The target is large ribosomal subunit protein mL49 from Piroplasmida, possibly just one domain of it: MPINIHKIPFHIRRTSSDNLAVFLKYKNNKNTVFTVIRKIKGNREILLNELAIICGHRPISMPRSIVIKGNYKNKIKQYLKGIGF

The starting binder is a 125-residue nanobody (VHH): QVQLVESGGGSVQAGGSLRLSCAASGKTDLILIKGWFRQAPGKEREGVAALLTNAGRTYYADSVKGRFTVSLDNAKNTVYLQMNSLKPEDTALYYCAAGYLGSYRGLDPEFYGYWGQGTQVTVSA

Co-folded model of the target and the binder:
Amino acid sequence: MPINIHKIPFHIRRTSSDNLAVFLKYKNNKNTVFTVIRKIKGNREILLNELAIICGHRPISMPRSIVIKGNYKNKIKQYLKGIGF
Amino acid sequence: QVQLVESGGGSVQAGGSLRLSCAASGKTDLILIKGWFRQAPGKEREGVAALLTNAGRTYYADSVKGRFTVSLDNAKNTVYLQMNSLKPEDTALYYCAAGYLGSYRGLDPEFYGYWGQGTQVTVSA
Repeated sequence: MPINIHKIPFHIRRTSSDNLAVFLKYKNNKNTVFTVIRKIKGNREILLNELAIICGHRPISMPRSIVIKGNYKNKIKQYLKGIGF
Repeated sequence: QVQLVESGGGSVQAGGSLRLSCAASGKTDLILIKGWFRQAPGKEREGVAALLTNAGRTYYADSVKGRFTVSLDNAKNTVYLQMNSLKPEDTALYYCAAGYLGSYRGLDPEFYGYWGQGTQVTVSA
């Protein structure tokens, strides 16, 4: 039984193309990869704790995004879809 | 999906011990929290104990702290509830549950998406 996403303390809006706003960003001449999550509403602190569990290390909260070193794009998308976003 | 199978329930005298087991199978890699809930006749289901799957934070109801211990065997994909110093008021149907929200309200059944069928625990005076 899916849980009620309206009671979840955070929310992720999809893009206009109906995609989760989770993408990769490469730095240092493509030697370093980051996973970036945007369109976050609600209690970011709770989402940061969840992502730390999923990824094994704490992400960084930025003004309009959450950033995690490493490629966790598919894992994070599967998690968000599993919740119901 | 995820399947949960409880075992280890039974009848004991007050002061006794039982160990419940819950084996998980299926697509478990999205599961962040596993927990134990109980429901006595005429009462609402209540959270007993829960554990984050990365062997991190644990949650206990006040009524069981110091008596019950939740633990995880990742190799067997199995969560345990060790129940010591059992009291008649611990009599209930005990459920294993799994959820997606590991760090938020870990004993709230509303945030658990998968449930076992339950195993009966009966504690006589």

Numbering runs sequentially along each chain and follows no antibody scheme. Every structure and binding outcome here is predicted rather than measured.

The site combines helices and loops. The target's E50 sits among hydrophobic residues, including I46, I53, I54, Y79 and I83, with the N-terminal stretch around K7, I8, P9 and F10 alongside. The nanobody reaches it mostly through CDR3, with further contacts from CDR1 and CDR2. Each mutant is built on and compared with the incumbent, the best design so far, which at first is the starting nanobody.

## Mutant 1: L52I and S103L

The binder's L52, in CDR2, rests on target I53, while S103, in CDR3, hydrogen bonds to target E50 through both backbone and side chain. Changing them together is expected to hurt badly, and no reliable binding pose emerges. Leucine has no hydroxyl to offer E50, a plausible cause, but the altered branching at position 52 could also contribute.

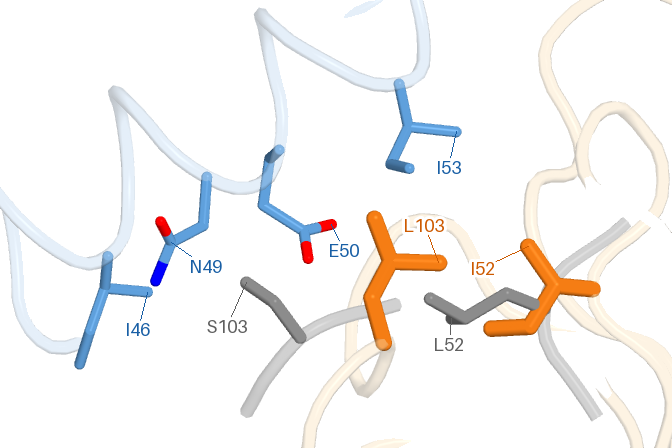
S103L and L52I, with old side chains in gray, new ones in orange, and target I46, N49, E50 and I53 in blue. Only one of the repeated predictions is pictured each time, with dashes for its possible hydrogen bonds; only those that persist from model to model count as bonds in the text.

## Mutant 2: E110D

In CDR3, E110 lies against target K7 and forms a salt bridge with it. Shortening it by one methylene is computed to be unfavorable. D110 keeps both the packing and the salt bridge, so the contacts alone don't explain the loss.

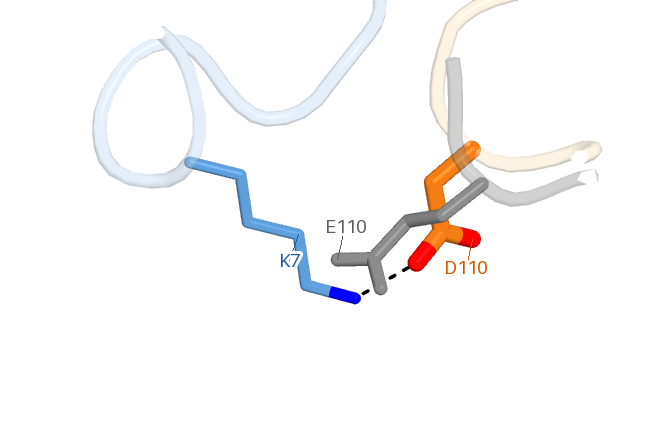
E110D beside target K7.

## Mutant 3: Y104V

The binder's Y104 lays its ring against target P9 and I46. With valine there, the design comes out far behind in the prediction and has no dependable pose. A short, branched side chain probably cannot cover the surface that the ring spans.

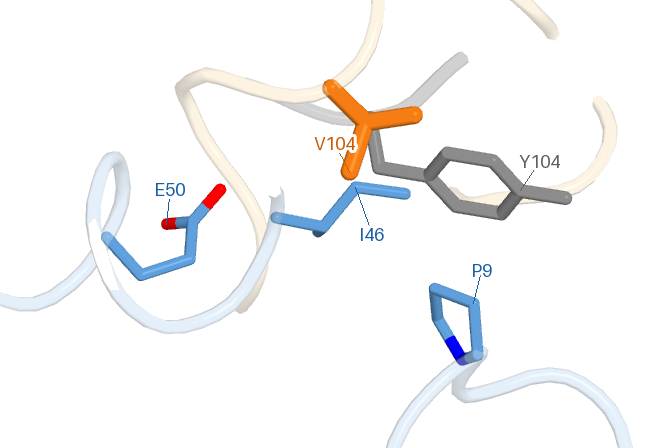
Y104V with target P9, I46 and E50.

## Mutant 4: S103A and Y112V

This pair removes the S103 hydroxyl that bonds to target E50 and shrinks Y112, which only grazes target I3. It is expected to reduce affinity sharply, and the complex can no longer be modelled with confidence. The missing hydrogen bond is a likely factor, though Y112 may also support the shape of CDR3.

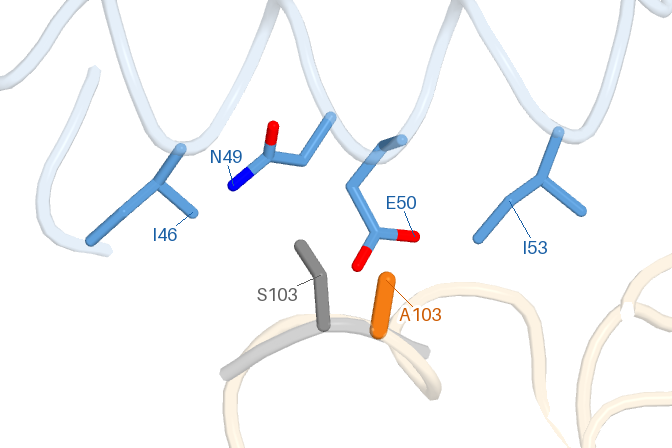
S103A with target I46, N49, E50 and I53.

## Mutant 5: Y100E and G113S

The binder's Y100 covers target G82 and I83, and its G113 just brushes target M1 and I3. The double mutation is computed to be strongly unfavorable, leaving the binder's placement uncertain. A carboxylate would be poorly solvated on that nonpolar patch, but its effect can't be separated from that of replacing the flexible glycine.

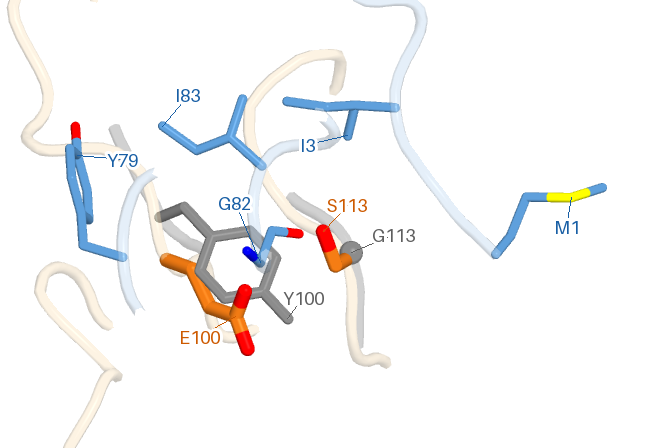
Y100E and G113S laid onto the earlier design's pose, with target M1, I3, Y79, G82 and I83.

## Mutant 6: E110L

Here the glutamate that pairs with target K7 becomes a leucine, similar in size but uncharged. This is expected to hurt a great deal, and no convincing pose is found. Since aspartate costs less at the same position, the negative charge seems to matter more than the exact length.

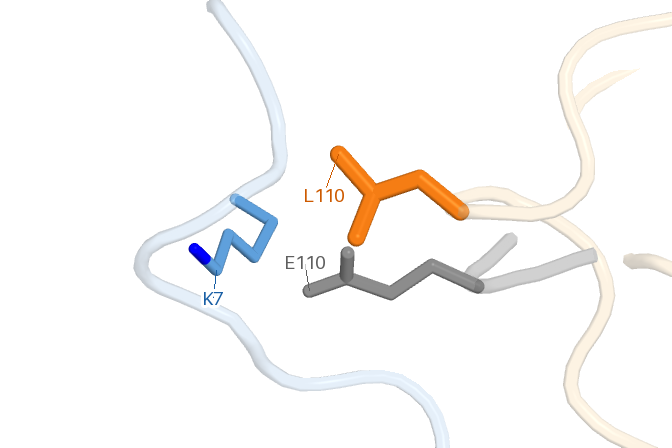
E110L next to target K7.

## Mutant 7: L101I

L101 of CDR3 nestles among target I8, F10, E50 and I83. Its isomer isoleucine comes out far behind in the prediction, without a trustworthy pose. Hydrophobicity hardly changes, so shape is the likely issue: branching next to the backbone may fit this pocket poorly or distort the loop.

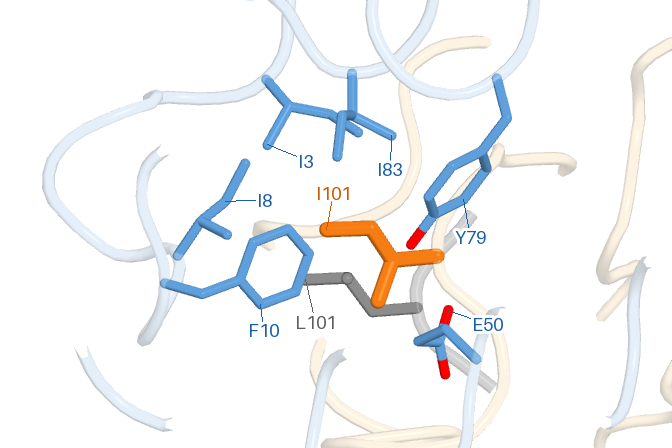
L101I among target I3, I8, F10, E50, Y79 and I83.

## Mutant 8: Y104W

The tyrosine resting on target P9 and I46 now becomes a larger aromatic. Tryptophan is expected to reduce affinity, though less severely than valine. Its pose is too uncertain for contacts to be read, but the two results suggest that this spot suits a ring of about tyrosine's size.

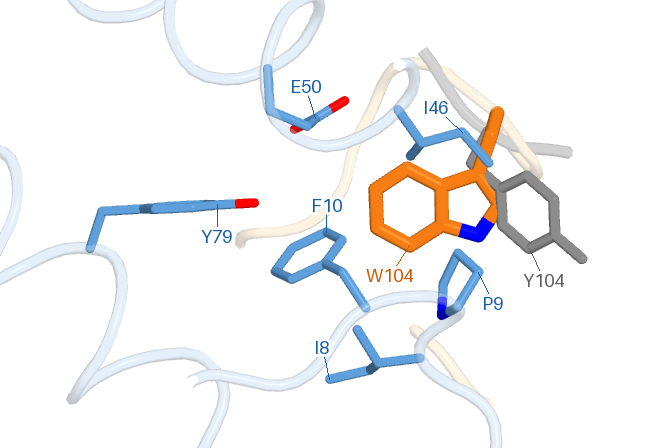
Y104W with target I8, P9, F10, I46, E50 and Y79.

## Mutant 9: N54M and G102S

N54 in CDR2 touches target I53, and G102 in CDR3 makes a backbone hydrogen bond to target E50. Together the mutations are computed to be highly unfavorable, with no well-defined complex. Adding a side chain at 102 may disturb the turn that presents the backbone to E50, although the methionine could equally be responsible.

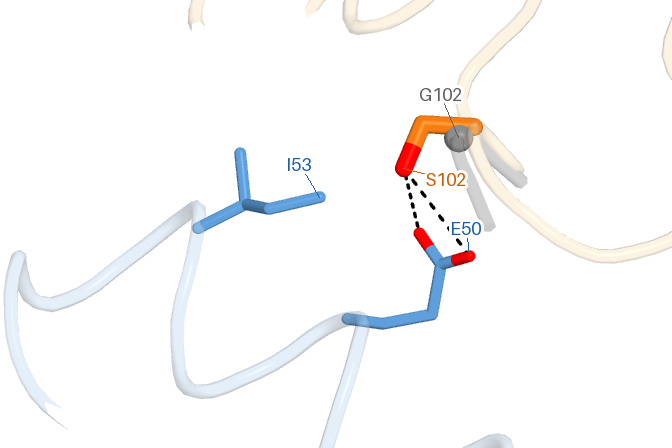
G102S near target E50 and I53.

## Mutant 10: L32I and F111Y

L32 in CDR1 contacts target I53, I54 and Y79, while F111 in CDR3 leans on target K7. These two conservative changes come out behind in the prediction, and the pose is unreliable. Either the new branching at 32 or the added hydroxyl at 111 could upset close packing.

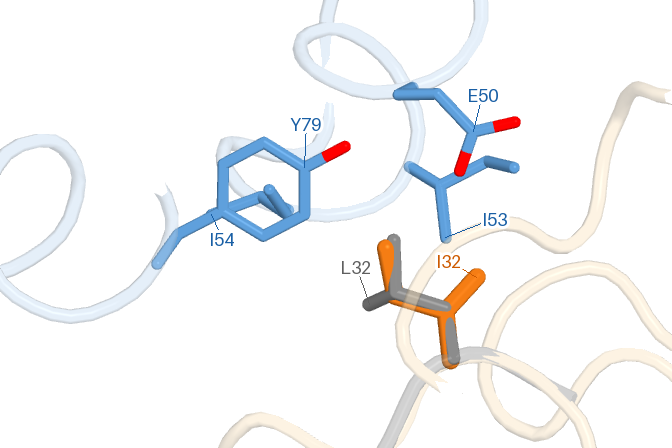
L32I with target E50, I53, I54 and Y79.

## Mutant 11: S103M

This time S103, with its backbone and side-chain hydrogen bonds to target E50, is changed alone. Methionine is expected to reduce affinity greatly, and the binder has no clear placement. The position therefore matters on its own, probably because E50 needs the hydroxyl, because a long side chain is crowded here, or both.

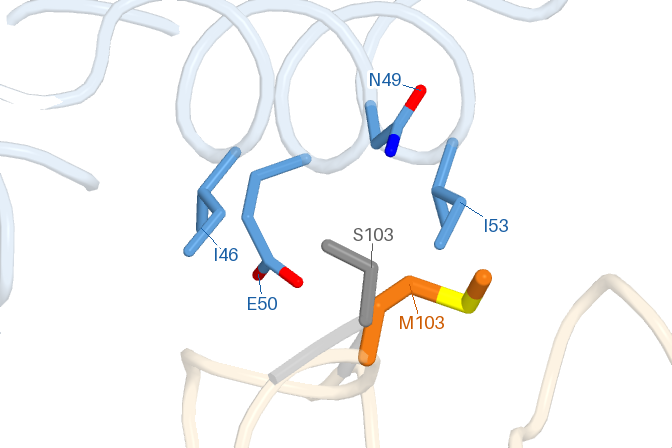
S103M with target I46, N49, E50 and I53.

## Mutant 12: Y100L

The Y100 ring over target G82 and I83 gives way to an aliphatic side chain. The swap is computed to be unfavorable. L100 still touches both residues, so the contacts offer no clear explanation. Perhaps a flat ring lies better over the helix surface that a glycine leaves exposed.

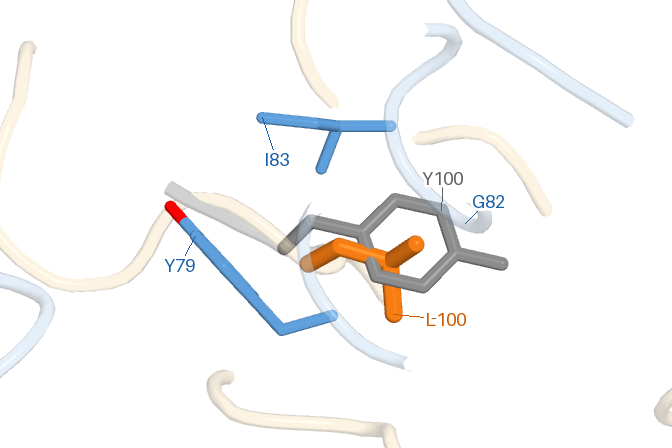
Y100L with target Y79, G82 and I83.

## Mutant 13: S103T

The serine that hydrogen bonds to target E50 gains a methyl group. This is expected to enhance affinity, and S103T is carried forward in a new incumbent. T103 retains both hydrogen bonds and adds packing against target N49 and E50. Leucine, alanine and methionine all lack the hydroxyl, so the likely advantage of threonine is that it keeps this group while filling a little more space.

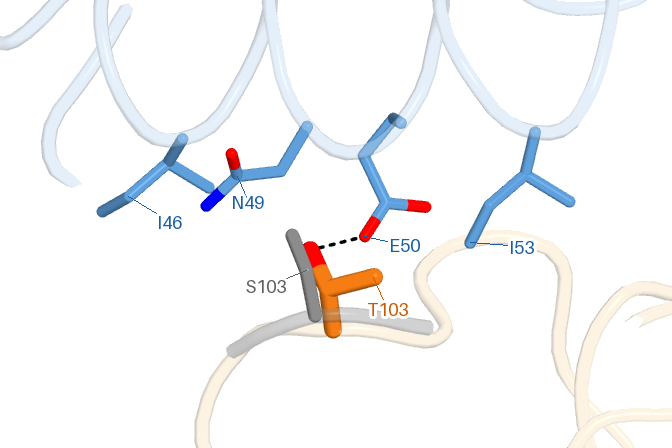
S103T with target I46, N49, E50 and I53.

## Mutant 14: L101Q

In the new incumbent, L101 sits against target I8, F10 and E50. Glutamine is expected to hurt severely and yields no credible pose. An amide probably pays a price for shedding water beside I8 and F10, while supplying less nonpolar surface than leucine.

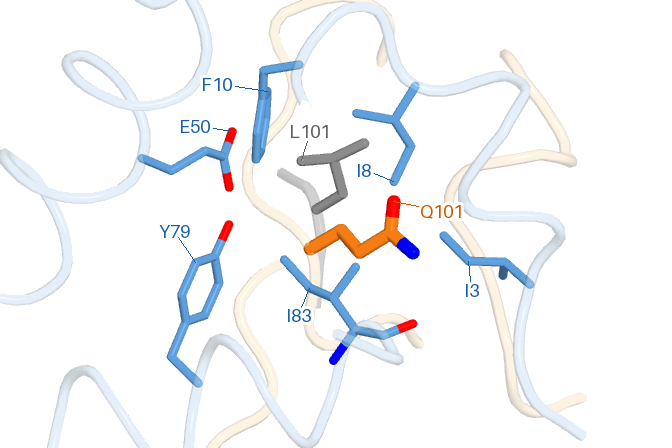
L101Q laid onto the earlier design's pose, among target I3, I8, F10, E50, Y79 and I83.

## Mutant 15: L32G

The binder's L32 now contacts target E50, I53 and I54, and glycine removes its side chain entirely. The mutant comes out far behind in the prediction, with its pose unresolved. It likely leaves a gap over the two isoleucines and may also loosen CDR1.

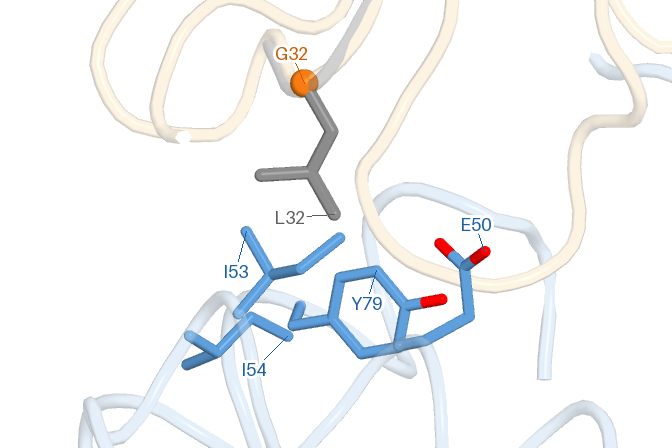
L32G laid onto the earlier design's pose, with target E50, I53, I54 and Y79.

## Mutant 16: N54L and L101K

In the incumbent, N54 hydrogen bonds to the backbone of target I53, and L101 fills the space by target I8, F10 and E50. The combination is computed to be very unfavorable, and no reliable complex results. Lysine could in principle pair with E50, but burying its charge may cost more than that returns. The loss of the N54 amide may contribute too.

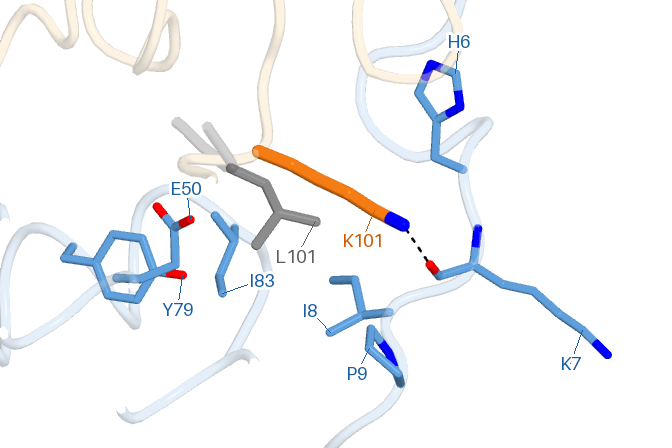
L101K with target H6, K7, I8, P9, E50, Y79 and I83.

## Mutant 17: L30P and G113Y

L30 in CDR1 lies against target K75, Q78 and Y79, while G113 shares a backbone-to-backbone hydrogen bond with target M1. The pair is expected to help, and both mutations join S103T in the incumbent.

P30 keeps the contacts with Q78 and Y79 but not K75. Y113 trades the M1 bond for packing against target I3 and I83 and a hydrogen bond to the I83 backbone. Proline may stiffen CDR1 and tyrosine may add useful surface, but neither can be credited alone.

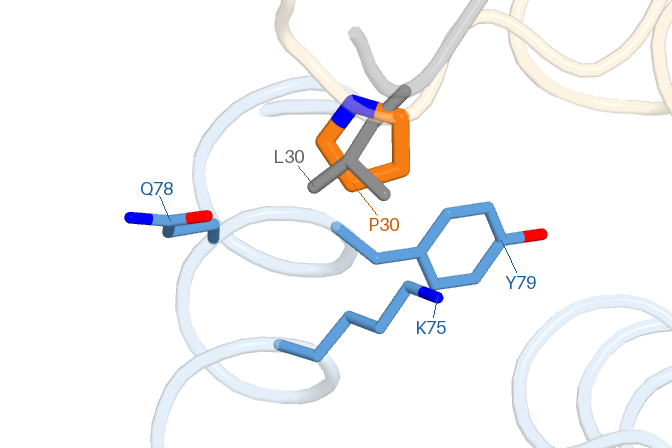
L30P with target K75, Q78 and Y79.

## Mutant 18: Y113N

The newly placed Y113, which touches target I3 and I83 and bonds to the I83 backbone, becomes a smaller, polar asparagine. This mutant comes out far ahead in the prediction and takes over as the incumbent.

N113 restores the backbone-to-backbone bond with target M1, and its side chain hydrogen bonds to the backbones of target M1 and G82. Elsewhere, binder D29 gains a salt bridge with target K75, binder P30 also reaches K75, and binder N54 settles against target I53, while binder Y100 loses contact with target I83. The short amide probably ties two parts of the target to CDR3 and lets the whole nanobody seat better.

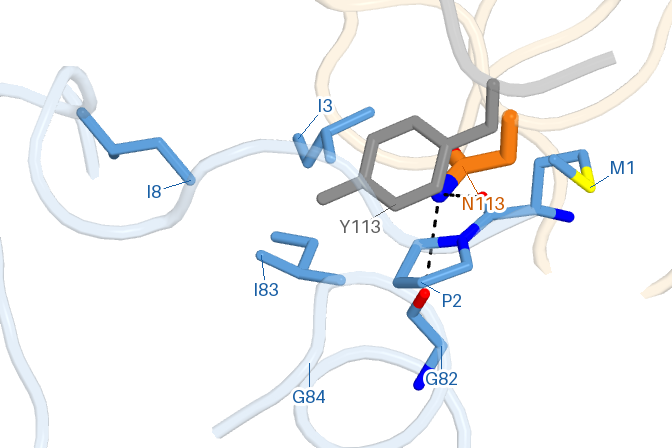
Y113N with target M1, P2, I3, I8, G82, I83 and G84.

## The resulting design

The best design overall carries L30P, S103T and G113N relative to the start. It comes out far ahead of the starting nanobody in the prediction, and its interface is modelled with confidence.

Its sequence is: QVQLVESGGGSVQAGGSLRLSCAASGKTDPILIKGWFRQAPGKEREGVAALLTNAGRTYYADSVKGRFTVSLDNAKNTVYLQMNSLKPEDTALYYCAAGYLGTYRGLDPEFYNYWGQGTQVTVSA

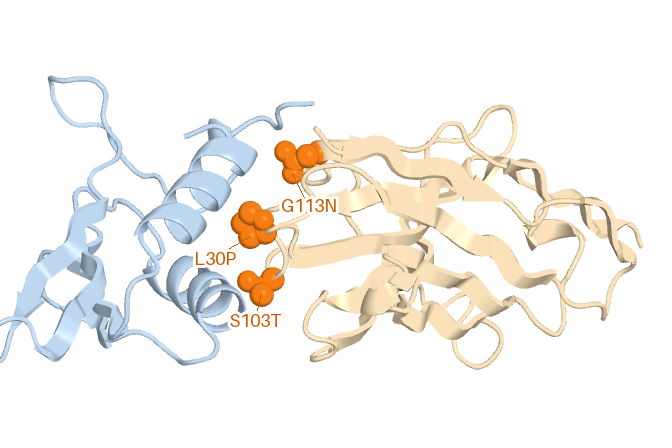
The whole final complex, with the target in pale blue, the binder in pale orange, and side chains that differ from the start as orange spheres.

## What this target wants from a binder

The predictions favor a CDR3 fitted closely around target E50. That means leucine at binder position 101 against target I8, F10 and I83, a backbone hydrogen bond from G102, and a small hydroxyl side chain at 103, preferably threonine. Tyrosines are favored on either side, with Y100 over target Y79 and G82 and Y104 over target P9 and I46.

Further along CDR3, they favor glutamate at 110 for target K7, with F111 packed alongside. The largest computed gain comes from replacing tyrosine with asparagine at 113, which bonds to the backbone of target M1 and G82. In the other loops, binder L32, L52 and N54 cover the helix around target I53, while D29 and P30 meet the helix bearing target K75.

The predictions argue against removing the hydroxyl at 103, the charge at 110 or the side chain at 32, against polar residues at 101, and against smaller or larger hydrophobes at 104. Even conservative swaps such as L101I and E110D are computed to be unfavorable, so side-chain shape and reach appear to matter here as well as chemical class.